Mutating a nanobody against a TusA family sulfurtransferase

The target is a sulfurtransferase TusA family protein from Actinomycetota: MSPTETDPASSAGHPRPASPAPAADAATVTLLDNRATPCAVGLIRAARLMKTLAPGDVLEILSRDRFAPMEVPLWAETDGHVVELKEQVGTWPRVHWRFRIRHGQN

The starting binder is a nanobody, numbered sequentially along its chain: QVQLVETGGGLVQPGGSLKLSCAASGSISSLNIVGWYRQAPGKQRELVATMLNNGRTMSEDSVKGRFTISRDNAKNTVYLQMNSLKPEDTAVYYCNAIRFRSDPGAYWGQGTQVTVSS

Predicted starting complex, target first:
């Protein structure tokens, strides 16, 4: 009388279901304050930080660079992200740009 | 890892033309944004013209219609054609390149002097 039952440590003969897409309201928002950062340095900071985020997460970027409204969307599109917000904040002469960039699935 | 070397600067009279070249020691096809900046004495470095890897370009308003950025991927070279030069274009011109995706980086050349003077 020796039951040789191997409890299957393998939890699965089942395929894993595909993960549902993250809900928009559940996304993590990370702030990158580039308002004192030169243009090219700021873009590289954004690109590097985005690599540490999960798909569906949001990177919020602040910038005073006059080319930011053209270059930040350019970077986001190049890397497969989505620009969800681009707006000017504050009143002249104390204005800056605010972006929200959603991490793509790349 | 990418080295950029500018050539083609010099002294030119107002109304003249120059063509700047930026030779890359690494593959330019891996660079997502290439461009030219300039820095006049006592001023901050400013963007002059830039080009995406899909060919879209952008330039500063004061040079629009006079300066044209282009590139030749086979020669690993970026160009800035400067026409109708003015004394206020006097500056050190820097080539810049930006790579995104798996290994983000920004690269700068050492600069080439452009002087527009009678």
């Amino acid at each position: 009388m020796s039951p040789t039952e191997t409890d299957p440590a393998s939890s699965a003969g089942h395929p894993r279901p595909a993960s549902p897409a993250p809900a928009a309201d559940a996304a993590t928002v990370t702030l990158l304050d580039n308002r004192a950062t030169p243009c090219a340095v700021g873009l590289i900071r954004a690109a590097r930080l985005m690599k540490t985020l999960a798909p569906g997460d949001v990177l919020e970027i602040l910038s005073r660079d006059r080319f930011a409204p053209m270059e930040v969307p350019l970077w986001a599109e190049t890397d497969g992200h989505v620009v969800e917000l681009k707006e000017q904040v504050g009143t002249w002469p104390r204005v800056h740009w605010r972006f929200r960039i959603r991490h793509g699935q790349n | 890892q990418v080295q950029l070397v500018e050539t083609g600067g010099g002294l030119v009279q107002p109304g003249g033309s120059l063509k700047l070249s930026c030779a890359a020691s690494g593959s330019i096809s891996s660079l997502n944004i290439v461009g030219w900046y300039r820095q006049a004495p006592g001023k901050q470095r400013e963007l002059v013209a830039t080009m995406l890897n899909n060919g879209r370009t952008m330039s500063e308003d004061s040079v629009k219609g006079r300066f044209t950025i282009s590139r030749d991927n086979a020669k690993n070279t970026v160009y800035l054609q400067m026409n109708s030069l003015k004394p206020e274009d006097t500056a050190v011109y820097y080539c810049n390149a930006i790579r995104f995706r798996s290994d983000p980086g920004a690269y700068w050349g050492q600069g080439t002097q452009v002087t527009v003077s009678s």

Every structure and effect described here is a computed prediction, with no binding measurements behind it.

Our model suggests that N53H+F100Y greatly hinders recognition of the target relative to the starting design, our initial baseline. The binder's Asn53, in CDR2, has no stable contact, while Phe100, in CDR3, rests against the target's helical residues Leu43, Trp75 and Thr78. The variant cannot be placed reliably. Tyrosine's hydroxyl may fit poorly in this largely nonpolar patch, though the histidine could also be responsible.

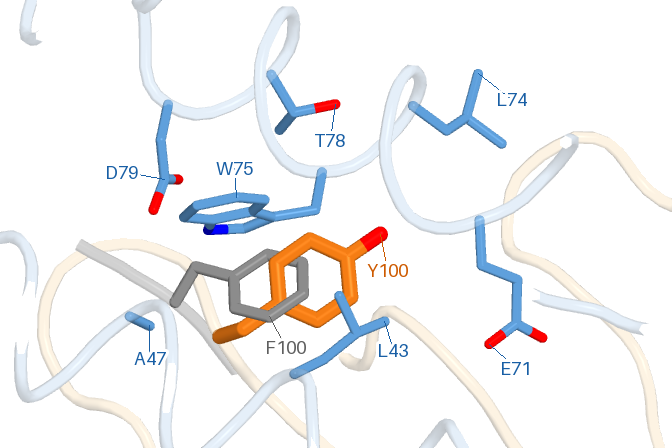
Close-up of F100Y with the target's Leu43, Trp75 and Thr78, showing the old side chain in gray, the new one in orange and target residues in blue. The close-ups each come from a single predicted structure, whose polar contacts are dashed; the description keeps to bonds found in a majority of the models.

Looking at R101Y, the predicted binding verdict is strongly unfavorable. In the baseline, the backbone of CDR3 residue Arg101 hydrogen-bonds to the target's Asp79; with tyrosine, no dependable binding mode emerges. A backbone bond could in principle survive the swap, so arginine's positive charge near the aspartate may matter too.

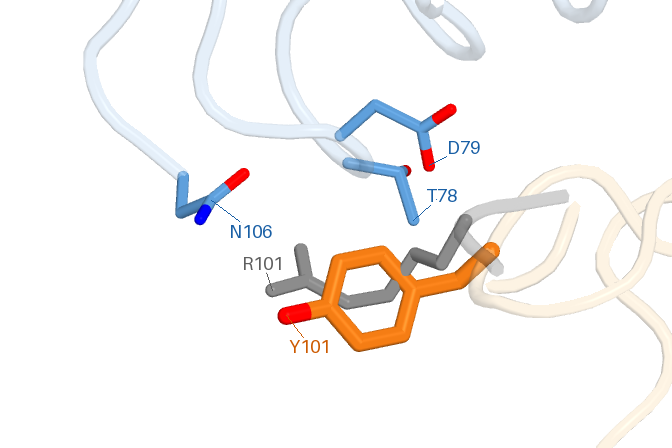
R101Y beside the target's Thr78 and Asp79.

With L52D installed, the nanobody is expected to be a roughly equivalent binder, and the baseline stays. Leu52 in CDR2 lies against the target's Leu74, and aspartate keeps that contact. Tolerance of a charge beside a leucine suggests that this position is partly open to solvent.

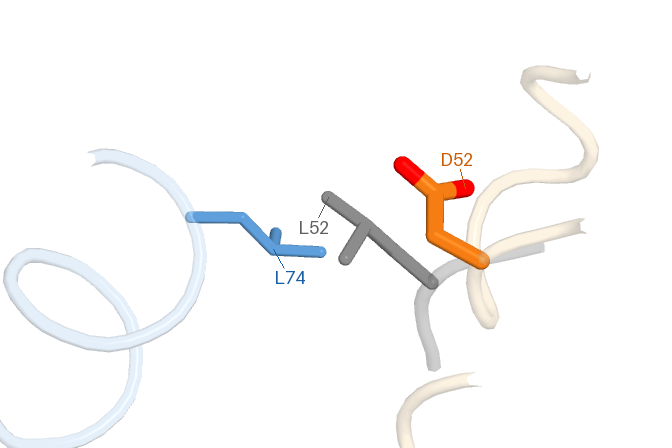
L52D next to the target's Leu74.

In the S102Y+G105P variant, predicted recognition of the target is far poorer. Within CDR3, the backbone of Ser102 hydrogen-bonds to the target's Lys51, and Gly105 grazes the target's Ile44 and Arg48. The variant's placement is uncertain. A bulky ring or proline's restricted backbone could each distort the loop.

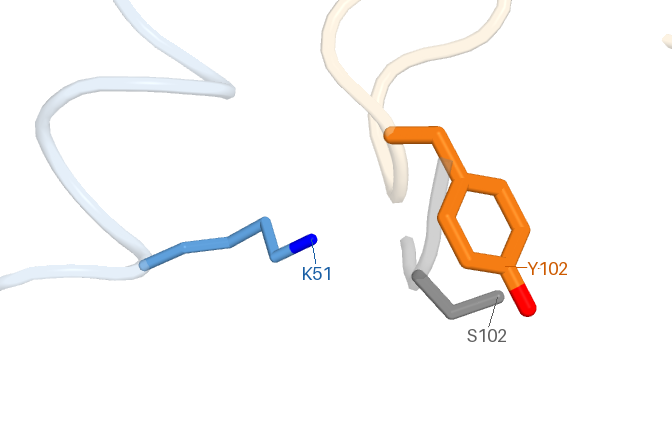
S102Y near the target's Lys51, overlaid on the baseline pose.

F100N+G105F: a much worse binder, by prediction. Asparagine replaces the CDR3 ring that meets the target's Leu43, Trp75 and Thr78 with a small polar amide. Phenylalanine adds bulk where the binder's Gly105 only skims the target's Ile44 and Arg48. No credible complex results, and either lost nonpolar contact or crowding could explain it.

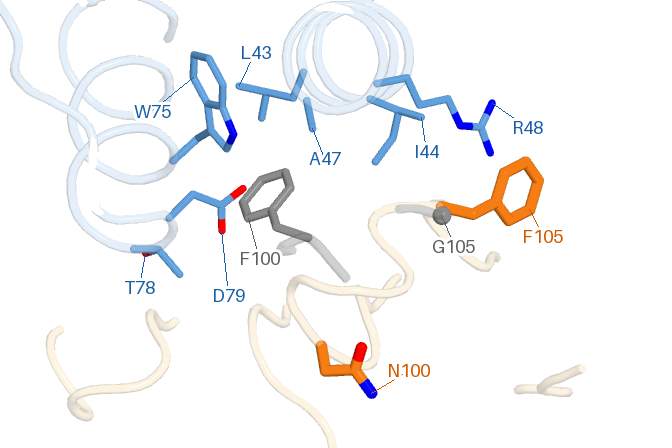
F100N+G105F overlaid on the baseline pose, with the target's Leu43, Ile44, Arg48 and Trp75.

Our model suggests that F100L+S102D hinders recognition of the target. Leucine keeps binder position 100 hydrophobic but lacks the flat ring that lay against the target's Trp75. Aspartate at binder position 102 might be expected to suit the target's Lys51, yet the variant finds no reliable orientation, so no such pairing can be established.

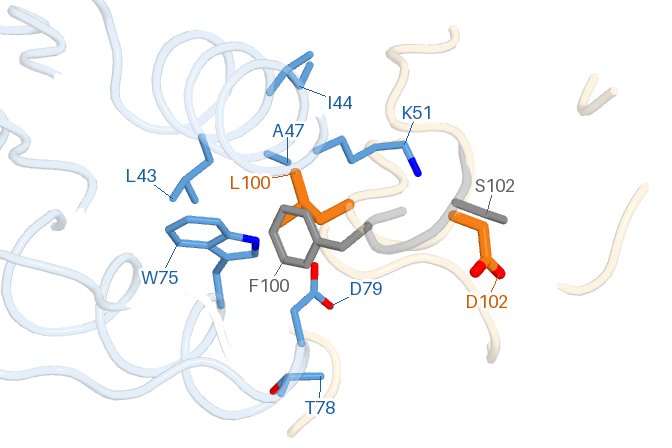
F100L+S102D with the target's Leu43, Lys51, Trp75 and Thr78.

Looking at R101A+A106R, the computed verdict on binding is strongly unfavorable. CDR3 loses the arginine whose backbone bonds to the target's Asp79 and gains one where Ala106 brushes the target's Ile44. The complex is poorly defined. Net charge is unchanged, which hints that the location of the charge, or the room available for it, matters.

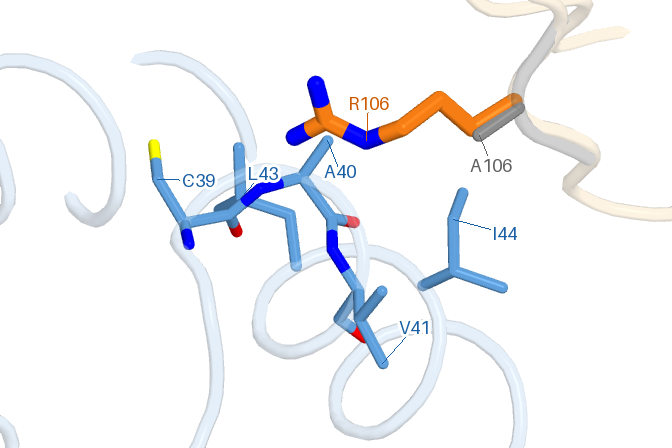
A106R overlaid on the baseline pose, near the target's Ala40, Val41 and Ile44.

With R56T+F100M installed, the nanobody is predicted to be a far inferior binder. Arg56 in CDR2 has no persistent contact in this baseline, and methionine offers a flexible chain in place of the ring against the target's Leu43, Trp75 and Thr78. The model cannot settle on a pose. Hydrophobicity alone may be insufficient at binder position 100, although R56T is not tested separately.

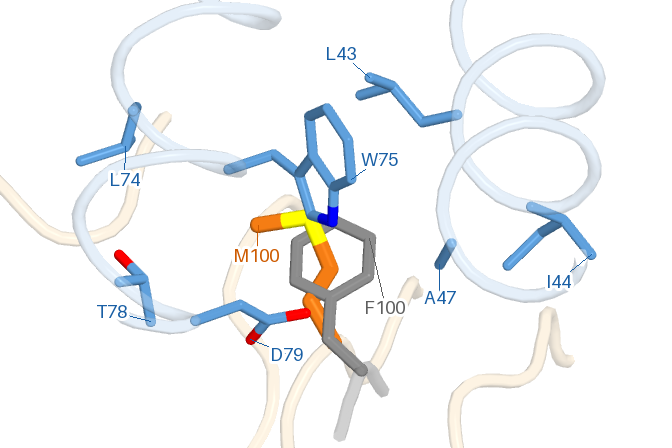
F100M among the target's Leu43, Trp75 and Thr78.

In the A106M variant, modelled recognition of the target is poorer. The binder's Ala106 has only a glancing contact with the target's Ile44, and methionine leaves the binding mode unresolved. Since this mutation stands alone, it suggests that this part of CDR3 has little room for a long side chain, even a nonpolar one.

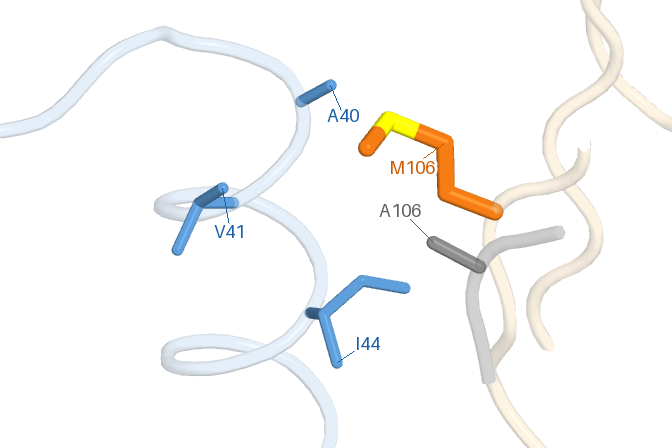
A106M near the target's Ala40, Val41 and Ile44.

F100L+G105S: a worse binder in the prediction. Leucine again replaces the ring facing the target's Leu43, Trp75 and Thr78, while serine adds a small polar group to CDR3 near the target's Ile44 and Arg48. No trustworthy arrangement appears. Both variants carrying F100L fall behind, which casts suspicion on the leucine without isolating it.

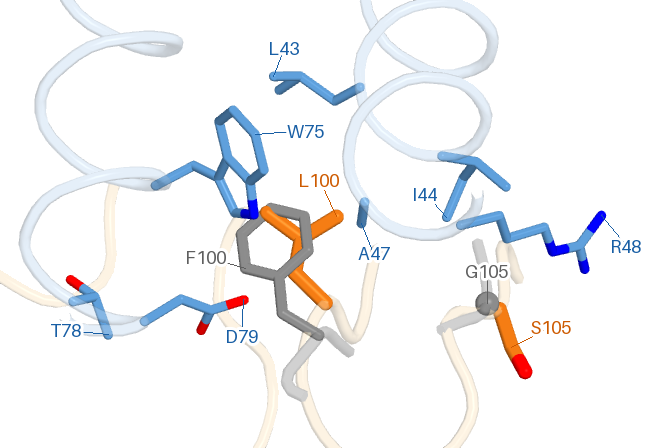
F100L+G105S with the target's Leu43, Ile44, Arg48 and Trp75.

Our model suggests that T57Y+G105S enhances recognition of the target, and both mutations enter the baseline. Thr57 in CDR2 has no stable contact, whereas tyrosine just reaches the target's Met70. The binder's Ser105 keeps glycine's light touch on the target's Ile44 and Arg48. Elsewhere, framework Leu47 gains contact with the target's Cys39, and the binder's Ile98 loses the target's Ile44. These small shifts do not clearly explain the gain or assign it to either mutation, but serine is evidently acceptable here with Phe100 present.

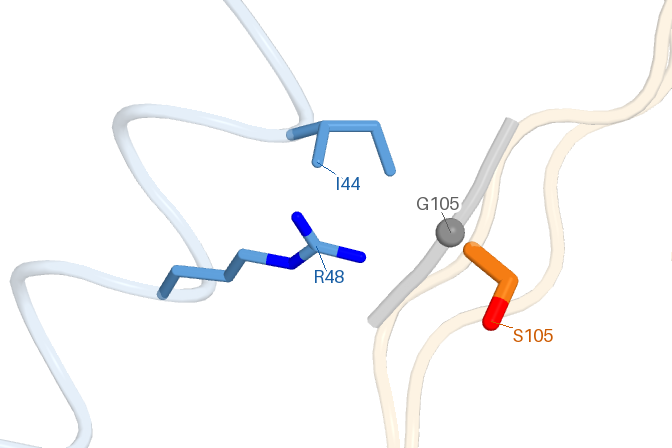
G105S beside the target's Ile44 and Arg48.

Looking at T50I+P104R, the predicted binding verdict is strongly unfavorable. Thr50 in CDR2 touches the target's Phe67 and hydrogen-bonds to its Glu71, a bond that isoleucine's side chain cannot make. Pro104 in CDR3 nestles against the target's Ala47, Arg48 and Lys51, with a backbone hydrogen bond to Arg48. The variant has no convincing pose. The missing hydroxyl, or an arginine facing positive charges, could be the cause.

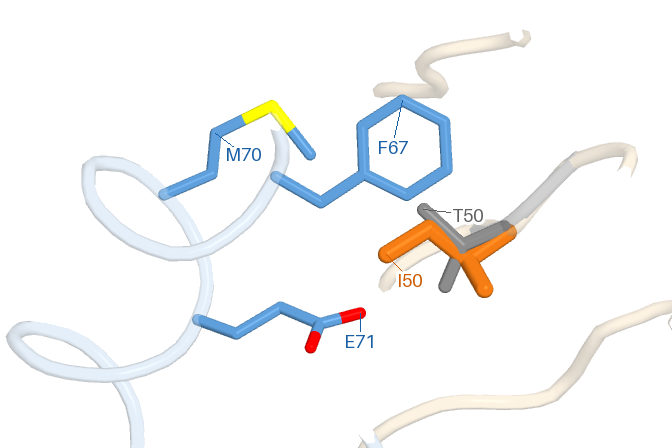
T50I overlaid on the baseline pose, with the target's Phe67, Met70 and Glu71.

With N32P installed, the nanobody is predicted to be a superior binder, and this becomes the baseline. Asn32 in CDR1 skims the target's Leu74 and Thr78; proline skims only Leu74. The binder's Arg101 gains a hydrogen bond to the backbone of the target's Thr78, while the binder's Glu60 loses a salt bridge with the target's Arg66. Proline adds no direct contact, so it may act by stiffening CDR1 and helping to position CDR3.

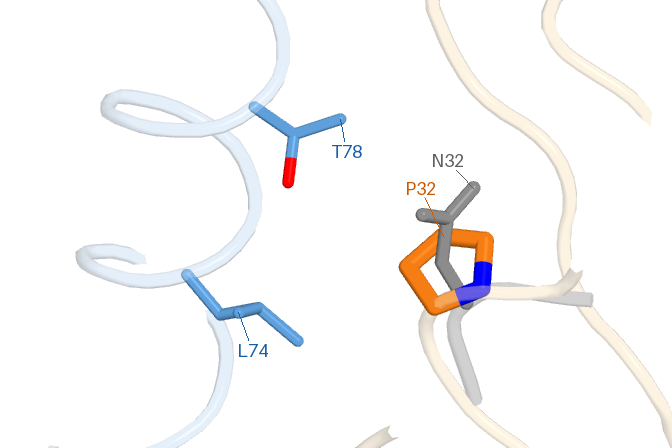
N32P near the target's Leu74 and Thr78.

In the P104G+A106F variant, predicted recognition of the target is far poorer. Glycine removes the CDR3 ring that sits against the target's Ala47, Arg48 and Lys51, and phenylalanine enlarges the alanine beside the target's Ile44. The binder's position becomes uncertain. A looser loop is one plausible cause, and crowding at binder position 106, as inferred for methionine, is another.

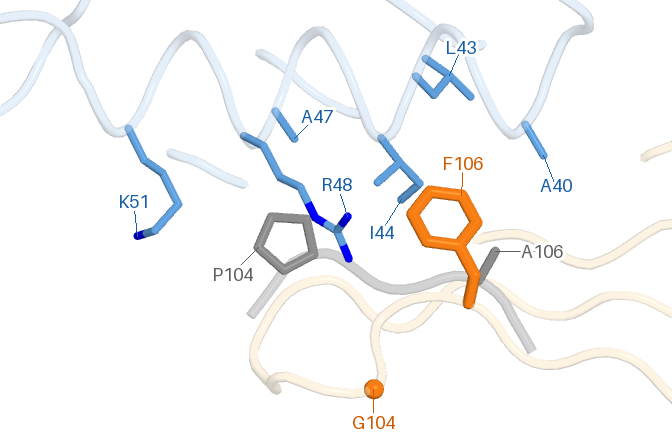
P104G+A106F overlaid on the baseline pose, with the target's Ile44, Ala47, Arg48 and Lys51.

I98L+S102G: a much worse binder, according to the model. In this baseline, CDR3 residue Ile98 contacts the target's Ala40, and Ser102 only brushes the target's Lys51. The variant cannot be oriented with any certainty. Leucine branches farther from the backbone than isoleucine and glycine adds flexibility, so either might alter the loop's shape.

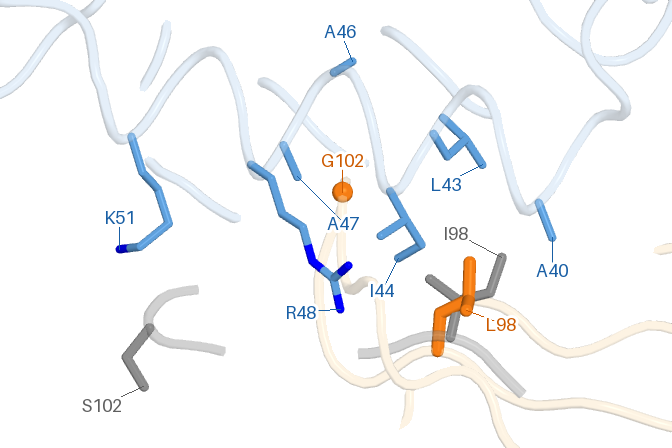
I98L+S102G overlaid on the baseline pose, with the target's Ala40, Ile44 and Lys51.

Our model suggests that V34L+M58E enhances recognition of the target, and the pair is carried forward. Position 34 in CDR1 makes no lasting target contact as valine or leucine. In CDR2, Glu58 retains methionine's contacts with the target's Phe67 and Met70 and adds a salt bridge to its Arg66. The binder's Asn54 also gains contact with the target's Leu74, and Phe100 with the target's Ala47. Glutamate seems well suited, with a carbon stem for the nonpolar residues and a charged tip for the arginine, but V34L may contribute from within the fold.

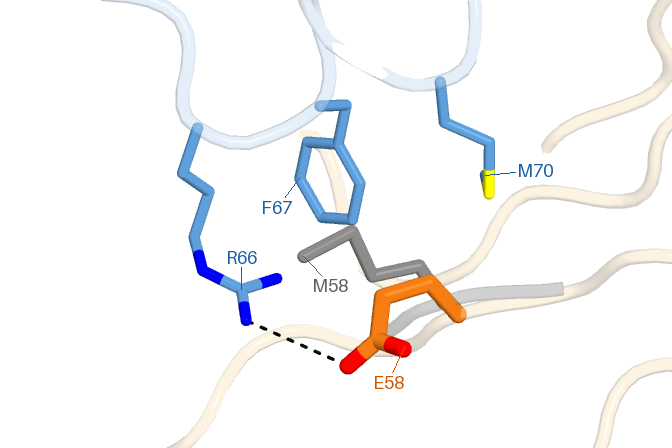
M58E with the target's Arg66, Phe67 and Met70.

Looking at I98Y, the computed binding verdict is unfavorable. Where the binder's isoleucine contacts only the target's Ala40, tyrosine also reaches its Leu43 and Ile44 and hydrogen-bonds to the Ala40 backbone. The binder's Phe100 picks up Ile44 too. However, framework Tyr37 loses its own hydrogen bond to that backbone, and the binder's Asn54 loses the target's Leu74. The larger ring may displace existing interactions, so added local contact need not improve the whole interface.

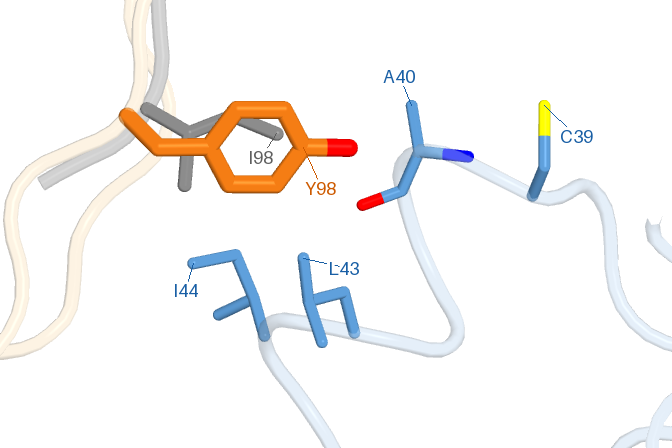
I98Y among the target's Cys39, Ala40, Leu43 and Ile44.

With R56Q+P104Y installed, the nanobody is expected to be a far inferior binder. Arg56 in CDR2 now lies against the target's Met70, which glutamine hardly reaches. Tyrosine at binder position 104 keeps the target's Ala47 but loses proline's contacts with Arg48 and Lys51, including the backbone hydrogen bond. The binder's Phe100 also loses the target's Ala47. Both sites give up contact, so the cost cannot be assigned to one.

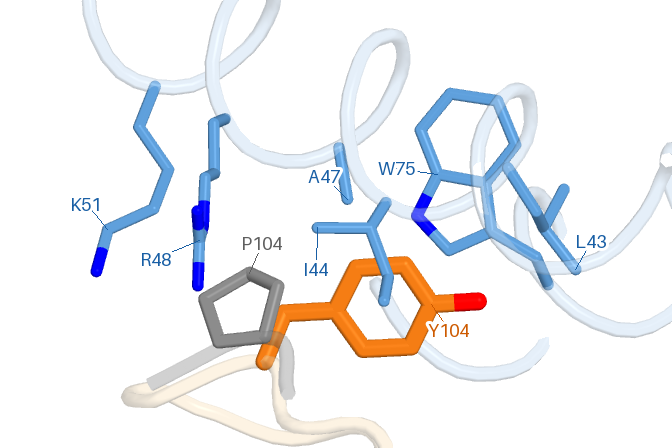
P104Y with the target's Ala47, Arg48 and Lys51.

In the L52F+I98L variant, modelled recognition of the target is far poorer. The binder's Leu52 now contacts the target's Met70 as well as Leu74, and Ile98 sits on the target's Ala40. The variant yields no dependable complex. Phenylalanine may be too bulky at a site that earlier accepted aspartate, but I98L has also appeared in another sharp decline.

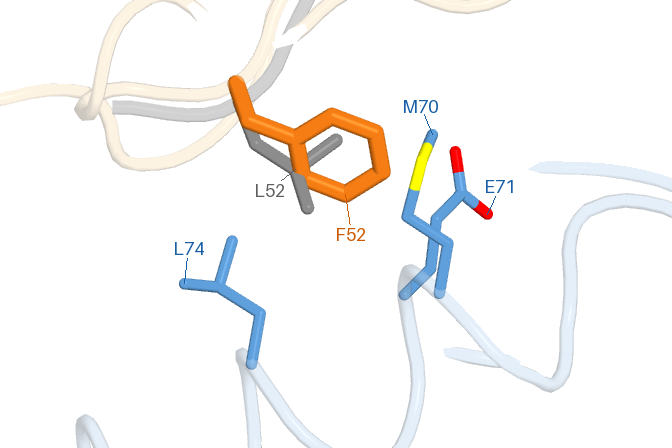
L52F overlaid on the baseline pose, with the target's Met70, Glu71 and Leu74.

The best design carries N32P+V34L+T57Y+M58E+G105S. It is predicted to bind far better than the start, with moderate confidence in the modelled interface.

Its sequence is: QVQLVETGGGLVQPGGSLKLSCAASGSISSLPILGWYRQAPGKQRELVATMLNNGRYESEDSVKGRFTISRDNAKNTVYLQMNSLKPEDTAVYYCNAIRFRSDPSAYWGQGTQVTVSS

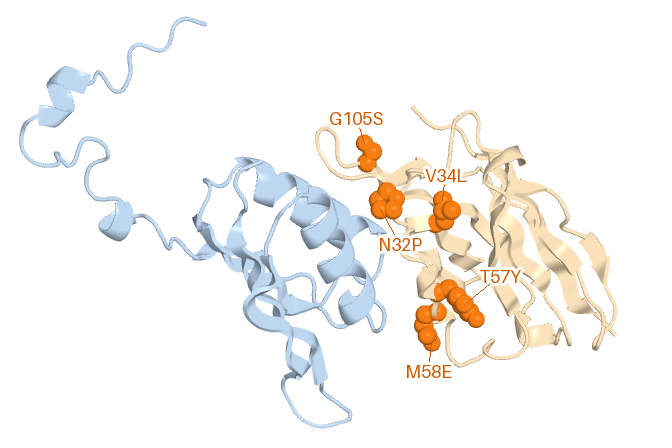
The whole final complex, with the target in pale blue, the binder in pale orange and side chains that differ from the start as orange spheres.

The predictions favor a binder whose CDR3 fits closely against the target's helices. They favor phenylalanine at binder position 100, against the target's Leu43, Ala47, Trp75 and Thr78, and proline at 104, against its Ala47, Arg48 and Lys51. Every variant replacing either falls behind, although each carries another mutation. Single mutations support keeping the binder's Arg101 by the target's Thr78 and Asp79, Ile98 by its Ala40, and a small residue at 106. Glycine or serine suits binder position 105.

On the neighboring surface, the favored design presents nonpolar Ile33 and Leu52 to the target's Leu74, though position 52 earlier tolerated aspartate. The binder's Leu47 meets the target's Phe67, Arg56 lies along its Met70, and the Thr50 hydroxyl is placed to bond with its Glu71. The target's Arg66 is paired with acidic side chains, the binder's Glu58 and Asp61, although the binder's Lys64 remains a nearby like charge. Proline at binder position 32 is favored despite minimal contact.

The predictions argue against adding bulk or flexibility to CDR3, removing its aromatic anchor, or gaining local contact at the expense of existing interactions such as the hydrogen bond from framework Tyr37 to the backbone of the target's Ala40.